Side-chain replacements in a nanobody against an Aeromonas Hpt domain-containing protein

Target, the Aeromonas Hpt domain-containing protein: GISWLTLFGDEEVARSMAREYLEANRQDGEDMMLALARQDTQALVETAHRIKGAARMVGQQALATEAAQLEAAARLKQLDRLDELGQTVQALMDAIRGEMELWLDE

Starting nanobody, numbered sequentially along the chain: QVQLQESGGGLVQAGGSLRLSCAGSGRLSDYLMVAWFRQAPGKEREFVSSILSGRPFLVYRDSVKGRFTIARDNAANAVYLQMNSLKPEDTAVYYCAAIDDEEEKAYWGQGTQVTVSS

Co-folded model of the target and the binder:
């Protein structure tokens, strides 16, 4: 959103970054849910790492923090924590996606 | 604090190509992203392209999309901007920057001149 204008100083660029993020958000969310359903901890490590990087790119610290916790839990194979962490990450990704879609339609 | 050095600029005819390089004194992958900006005489500096560290997130200004390609070589500790189908309006000094989101700072190179003649 607006915070991206400060980083790049150009609304055209901020909108381009938002479109790239939305594509990544959709794909990473699907990958995360599949990995959770399969209890595939290596896939979760990789997917959470991607989610964390994308979140930092768009200035979403809460999502970056939760993705880092999911990554760490998956790396440590803490299976009893993965579903709750995954649901938290997905909820944040959904909220960010909705906000960005509204902003892009303006 | 990283020090950046751009290279690869020069004079080229419209339709030609150049490849710019950005080399860092410290690891570029330690920063959130590396970006290219350009500044034409009498104009404000404008974003051209960026690449996020550790992932294939590539962002381009619309006017260069399809003509410019940003790439990273971690082994060489460098980021490149391949510029194809150059136009006179691409004439500018090109700067690379390493973006530190935690300190909210950009570390800038000295710039390299690109001149595209008709």
């Amino acid at each position: 959103g607006i915070s991206w204008l400060t980083l790049f100083g150009d609304e055209e660029v901020a909108r381009s970054m938002a479109r790239e993020y939305l594509e990544a958000n959709r794909q990473d969310g699907e990958d995360m849910m599949l990995a959770l359903a399969r209890q595939d901890t290596q896939a979760l490590v990789e997917t959470a790492h991607r989610i964390k990087g994308a979140a930092r790119m768009v200035g979403q610290q809460a999502l970056a923090t939760e993705a880092a916790q999911l990554e760490a839990a998956a790396r440590l194979k803490q299976l009893d924590r993965l579903d709750e962490l995954g649901q938290t990450v997905q909820a944040l990704m959904d909220a960010i996606r909705g906000e960005m879609e509204l902003w892009l339609d303006e | 604090q990283v020090q950046l050095q751009e290279s690869g600029g020069g004079l080229v005819q419209a339709g030609g190509s150049l490849r710019l390089s950005c080399a860092g004194s410290g690891r570029l992958s330690d920063y959130l992203m590396v970006a290219w900006f350009r500044q034409a005489p009498g104009k404000e500096r404008e974003f051209v392209s960026s690449i996020l560290s550790g992932r294939p997130f590539l962002v381009y200004r619309d006017s260069v999309k399809g003509r410019f390609t940003i790439a990273r070589d971690n082994a060489a500790n460098a980021v490149y901007l391949q510029m194809n189908s150059l136009k006179p309006e691409d004439t500018a000094v090109y700067y690379c920057a390493a973006i530190d989101d935690e300190e909210e700072k950009a570390y800038w190179g000295q710039g390299t001149q690109v001149t595209v003649s008709s």

All structures and effects described here came from computational prediction, not measurement.

In the first step, the binder bearing L58R was predicted to engage the target about as tightly as the starting design. Leucine and arginine alike only grazed target E20 from this CDR2 position, so the new charge apparently had little to work with. The starting design remained the current lead.

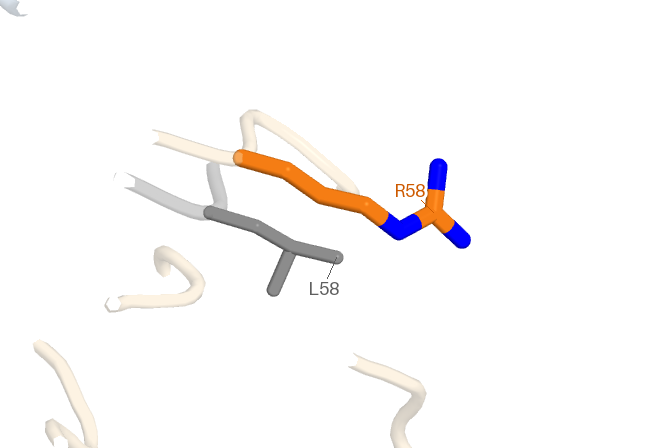
L58R, with no target residue near enough to draw; close-ups show old side chains in gray, new ones in orange and target residues in blue. Dashes in these pictures mark polar contacts in a single prediction; the discussion ignores those that don't recur across predictions.

R55Q, also in CDR2, rendered the binder more potent in the prediction. The arginine had formed a salt bridge with target D28, but lay close to the like charge of target R50. Glutamine gave up the bridge while still packing on R50 and hydrogen bonding to its backbone, so relief of the repulsion probably outweighed the loss. This became the current lead.

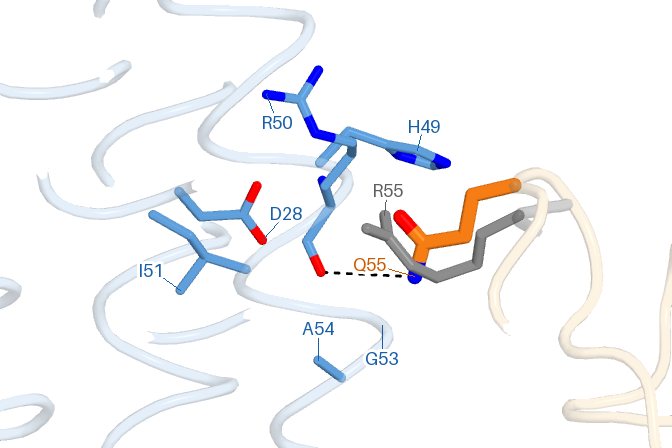
R55Q beside target D28, H49 and R50.

Following L32D, the binder was expected to bind far less tightly. The CDR1 leucine had rested against target W4 and R56, and with aspartate no reliable complex could be modelled. The site seemed to need nonpolar bulk more than a countercharge for R56.

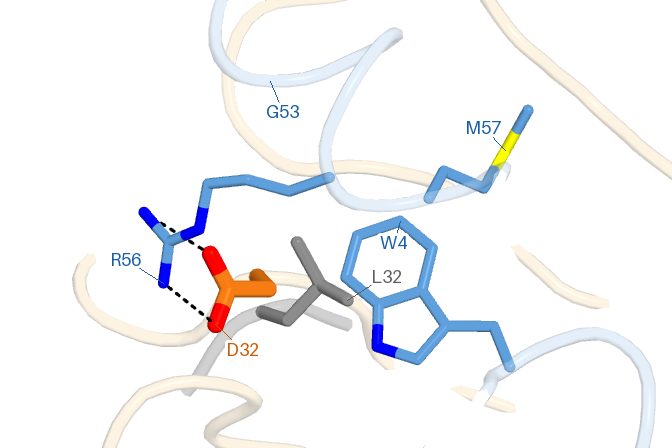
L32D with target W4, G53, R56 and M57.

Relative to the current lead, V59S made a far poorer predicted binder. The CDR2 valine had packed against target M17, and the serine variant found no convincing placement. A small hydroxyl side chain was presumably poor cover for the methionine.

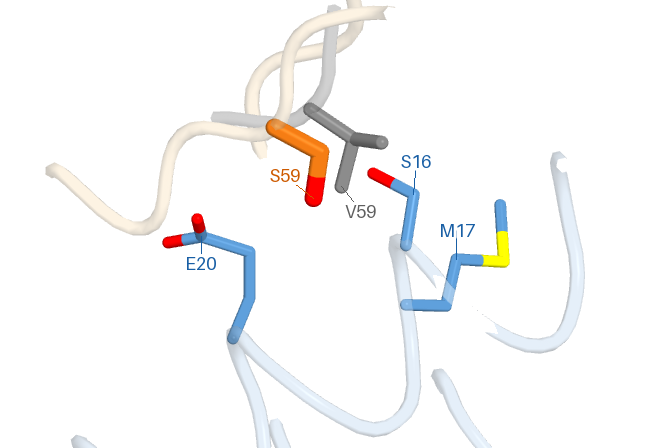
V59S with target S16, M17 and E20.

Introduced into CDR2, F57Y compromised the computed affinity. Phenylalanine had lain across target E20, Y21, A24, A54 and M57, whereas tyrosine lost E20 and Y21. Other contacts shifted too, with binder Q55 packing on target H49 instead of R50. The added hydroxyl probably fitted badly in this largely nonpolar patch.

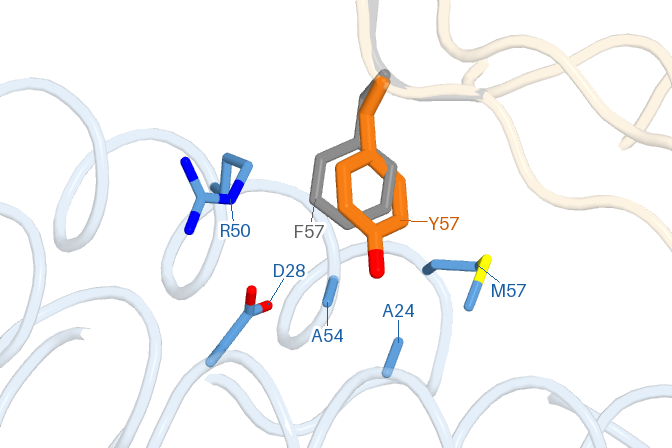
F57Y near target A24, A54 and M57, with the old binder laid onto the new pose.

F57I seemed to enhance predicted affinity greatly. Isoleucine let go of target Y21 but held E20, A24, A54 and M57. The contacts alone did not explain the gain, though a compact, branched side chain may have seated better against these helices than a ring. The current lead now carried R55Q+F57I.

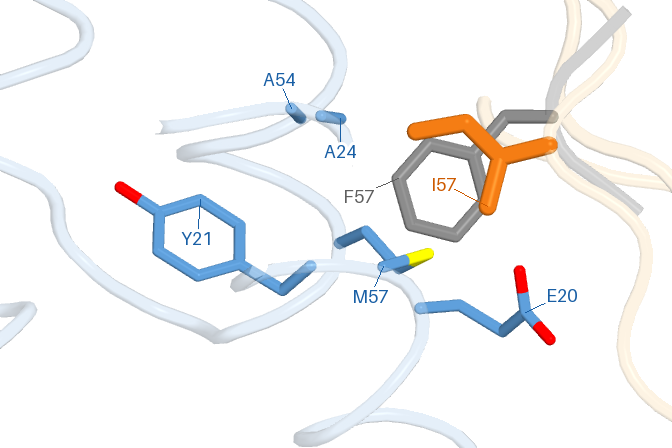
F57I among target E20, Y21, A24, A54 and M57.

The binder bearing I57L+L58N+I99F was modelled to engage the target less tightly than the current lead. Leucine at 57 kept target E20 and M57 but lost A24 and A54, while N58 stayed peripheral. In CDR3, F99 exchanged the isoleucine's packing on target W4 and F8 for L7. Either loss of packing could have been responsible.

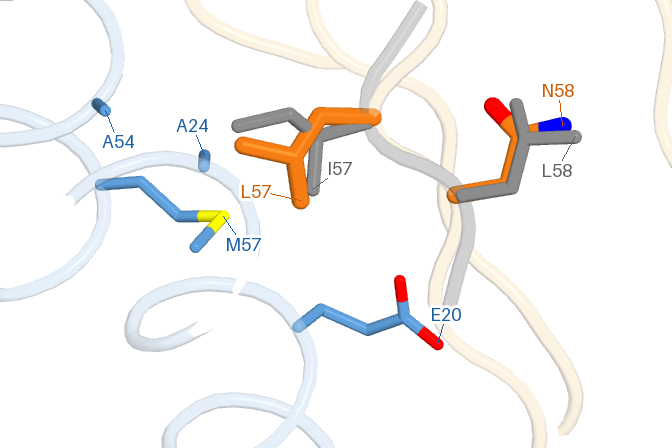
I57L+L58N with target E20, A24, A54 and M57.

Q55E rendered the binder neither more nor less potent, by prediction, and was not kept. Glutamate still packed on target R50, but lost the backbone hydrogen bond and brought a like charge near target D28. Attraction to R50 may have offset those costs.

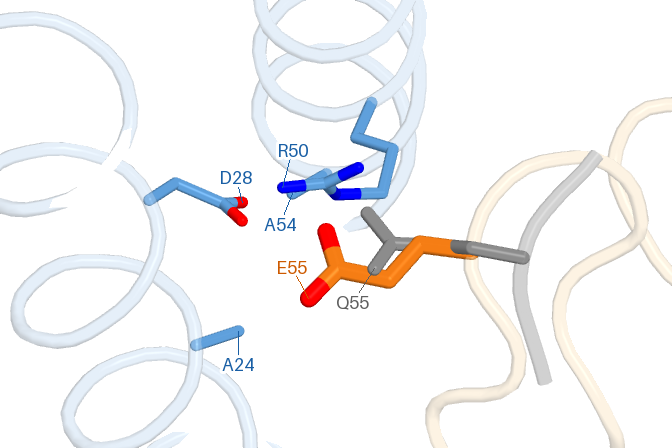
Q55E with target A24, D28, R50 and A54.

Following G54A+L58F+D101I, the binder was expected to bind about as tightly as the current lead, which stayed in place. Binder A54 brushed target H49, R50 and G53, where glycine had brushed only H49, and F58 remained marginal. In CDR3, isoleucine gave up the aspartate's salt bridge with target R56. That bridge therefore looked dispensable, unless the accompanying replacements compensated.

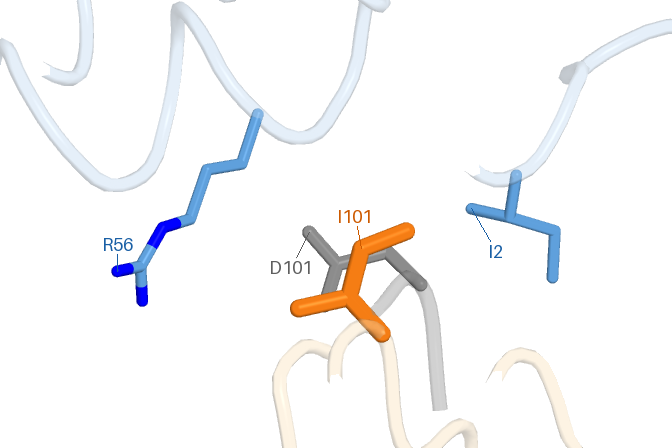
D101I with target I2 and R56.

Relative to the current lead, L58T made an equivalent predicted binder and was set aside. Threonine, like leucine, scarcely reached target E20, consistent with a position at the margin of the interface.

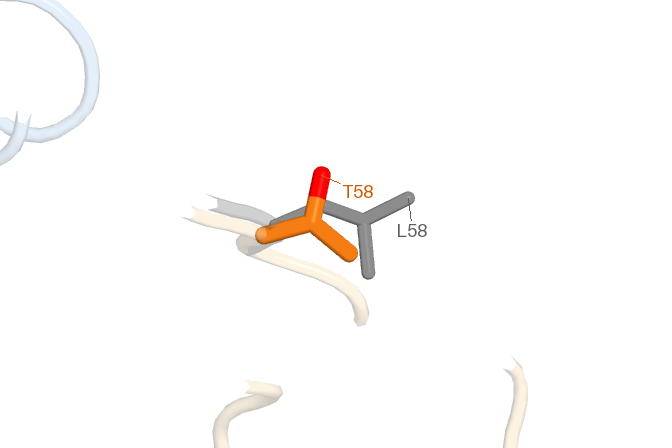
L58T, with no target residue close enough to draw.

Introduced together, G54D+Q55E+E103K improved the computed affinity. Where glycine had hardly met target H49, D54 hydrogen bonded to it, packed on H49 and G53, and formed a salt bridge with target R56. E55 again traded its backbone hydrogen bond for a position near the like charge of target D28, and CDR3 residue 103 made no persistent contact before or after. Since Q55E alone had been neutral, the aspartate was the likeliest source of the gain, although it was never tested alone. All three joined I57 in the current lead.

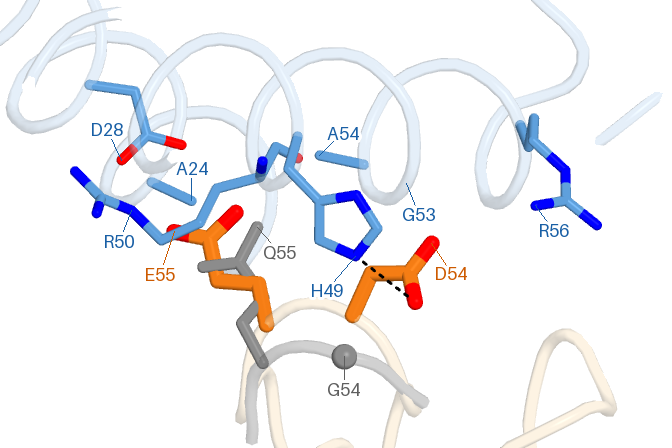
G54D+Q55E with target D28, H49, R50, G53 and R56.

D54I+E55F+I57V seemed to diminish predicted affinity sharply. I54 still packed on target H49 but could supply neither the hydrogen bond nor the salt bridge to R56. F55 lay against target R50 and G53, while the shorter V57 retained only target M57. Polar pairing and nonpolar packing were lost together, so the blame could not be apportioned.

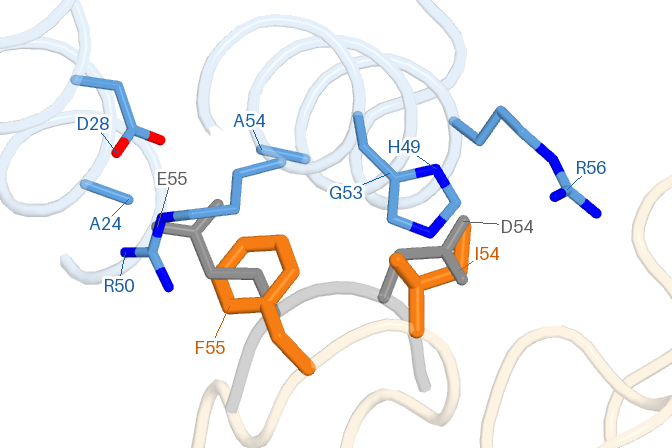
D54I+E55F with target D28, H49, R50, G53 and R56.

The binder bearing I57L+L58F+V59Y was predicted to engage the target far less tightly than the current lead, and it docked differently. V59 had packed on target S16, M17 and E20; Y59 instead lay on target A54 and M57, hydrogen bonding to the backbone of R50 and A54. L57 moved from the isoleucine's patch to target H49, and F58 had no lasting contact. The tyrosine may have been too large for the valine's site, though its effect was not isolated.

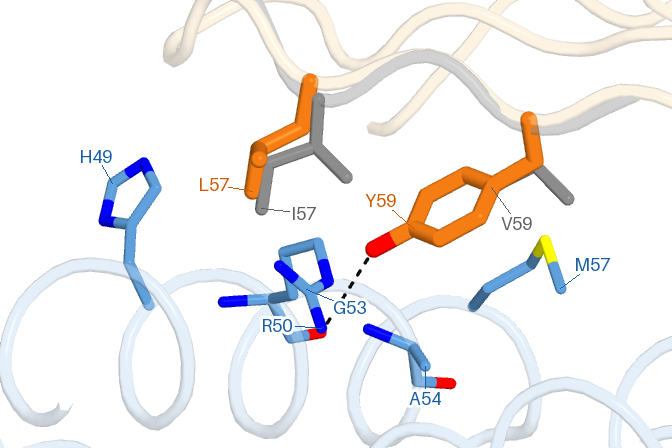
I57L+V59Y near target H49, R50, A54 and M57, with the old binder laid onto the new pose.

D101P rendered the binder far less potent in the prediction. Proline only skimmed target L7 and R56, and binder E102 took over the salt bridge to R56. Because isoleucine at 101 had been tolerated in an earlier combination, proline's constraint on the CDR3 backbone was a likelier cause than the missing charge.

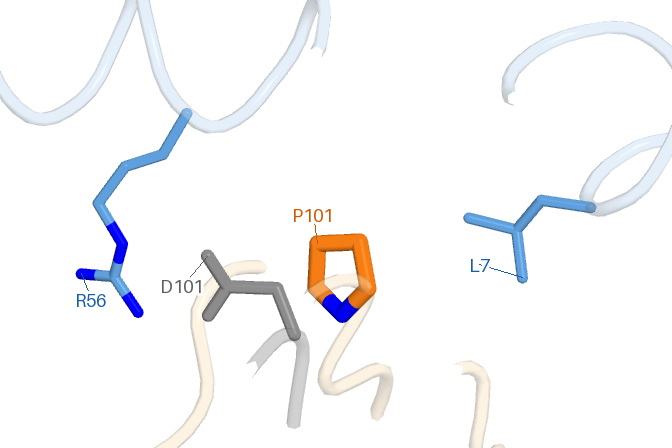
D101P with target L7 and R56.

Following L58W, the binder was expected to bind far less tightly. Tryptophan, like leucine, merely grazed target E20, so its own contacts offered no explanation. Elsewhere, binder D54 lost its packing on target G53 and binder V59 on target E20, hinting that the large indole disturbed CDR2 indirectly.

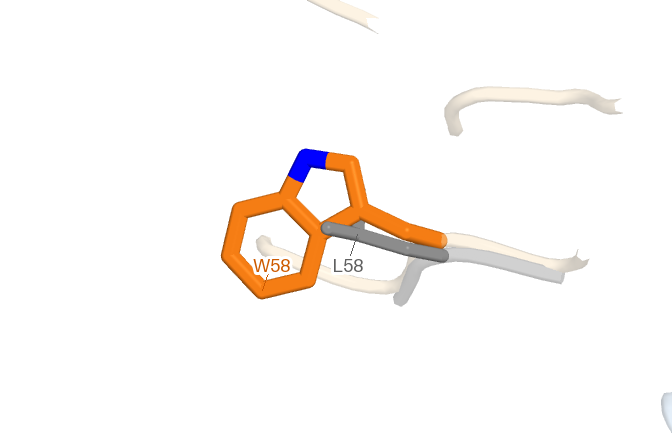
L58W, with no target residue within drawing range.

Relative to the current lead, I57N made a far poorer predicted binder. Isoleucine had covered target E20, A24, A54 and M57, and with asparagine no dependable pose emerged. A polar amide probably could not replace hydrocarbon against the alanines and methionine.

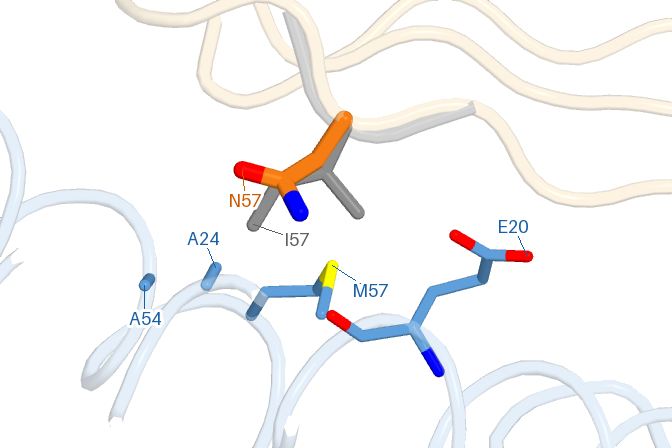
I57N with target E20, A24, A54 and M57, the variant laid onto the earlier design's pose.

The best design overall carried G54D+R55E+F57I+E103K. It was predicted to bind far better than the starting nanobody, with a confidently modelled interface.

Final sequence: QVQLQESGGGLVQAGGSLRLSCAGSGRLSDYLMVAWFRQAPGKEREFVSSILSDEPILVYRDSVKGRFTIARDNAANAVYLQMNSLKPEDTAVYYCAAIDDEKEKAYWGQGTQVTVSS

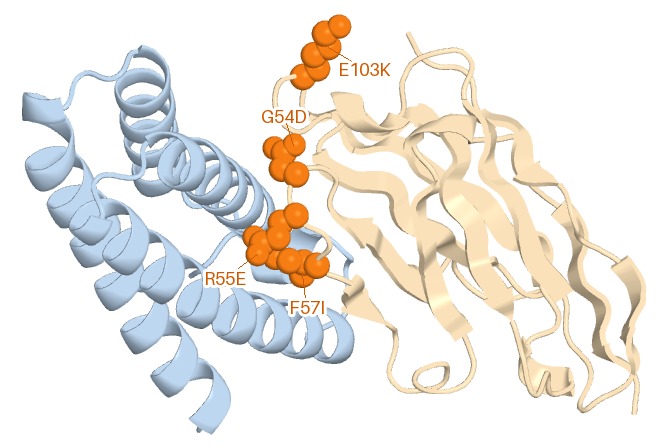
The final complex, with the target in pale blue, the binder in pale orange and side chains that differ from the start as orange spheres.

For this target, the predictions favored well-fitted nonpolar side chains with acidic residues alongside. Binder position 57 did best as isoleucine, against target A24, A54 and M57; aromatic rings did less well, asparagine much worse, and leucine and valine appeared only in losing combinations. Valine was favored at binder 59, over target M17, and leucine at binder 32, against target R56. Aspartate at binder 54 appeared to suit target H49 and R56, while binder 55, between target D28 and R50, preferred glutamine or glutamate to arginine.

The modelled interface also drew on binder residues that were never varied: M33 and L52 on target M57, F37 and F47 on target F8, and R61 paired with target D10. Binder 58 accepted several side chains. The predictions argued against tryptophan there, against proline at binder 101, and against small polar residues at binder 32, 57 and 59.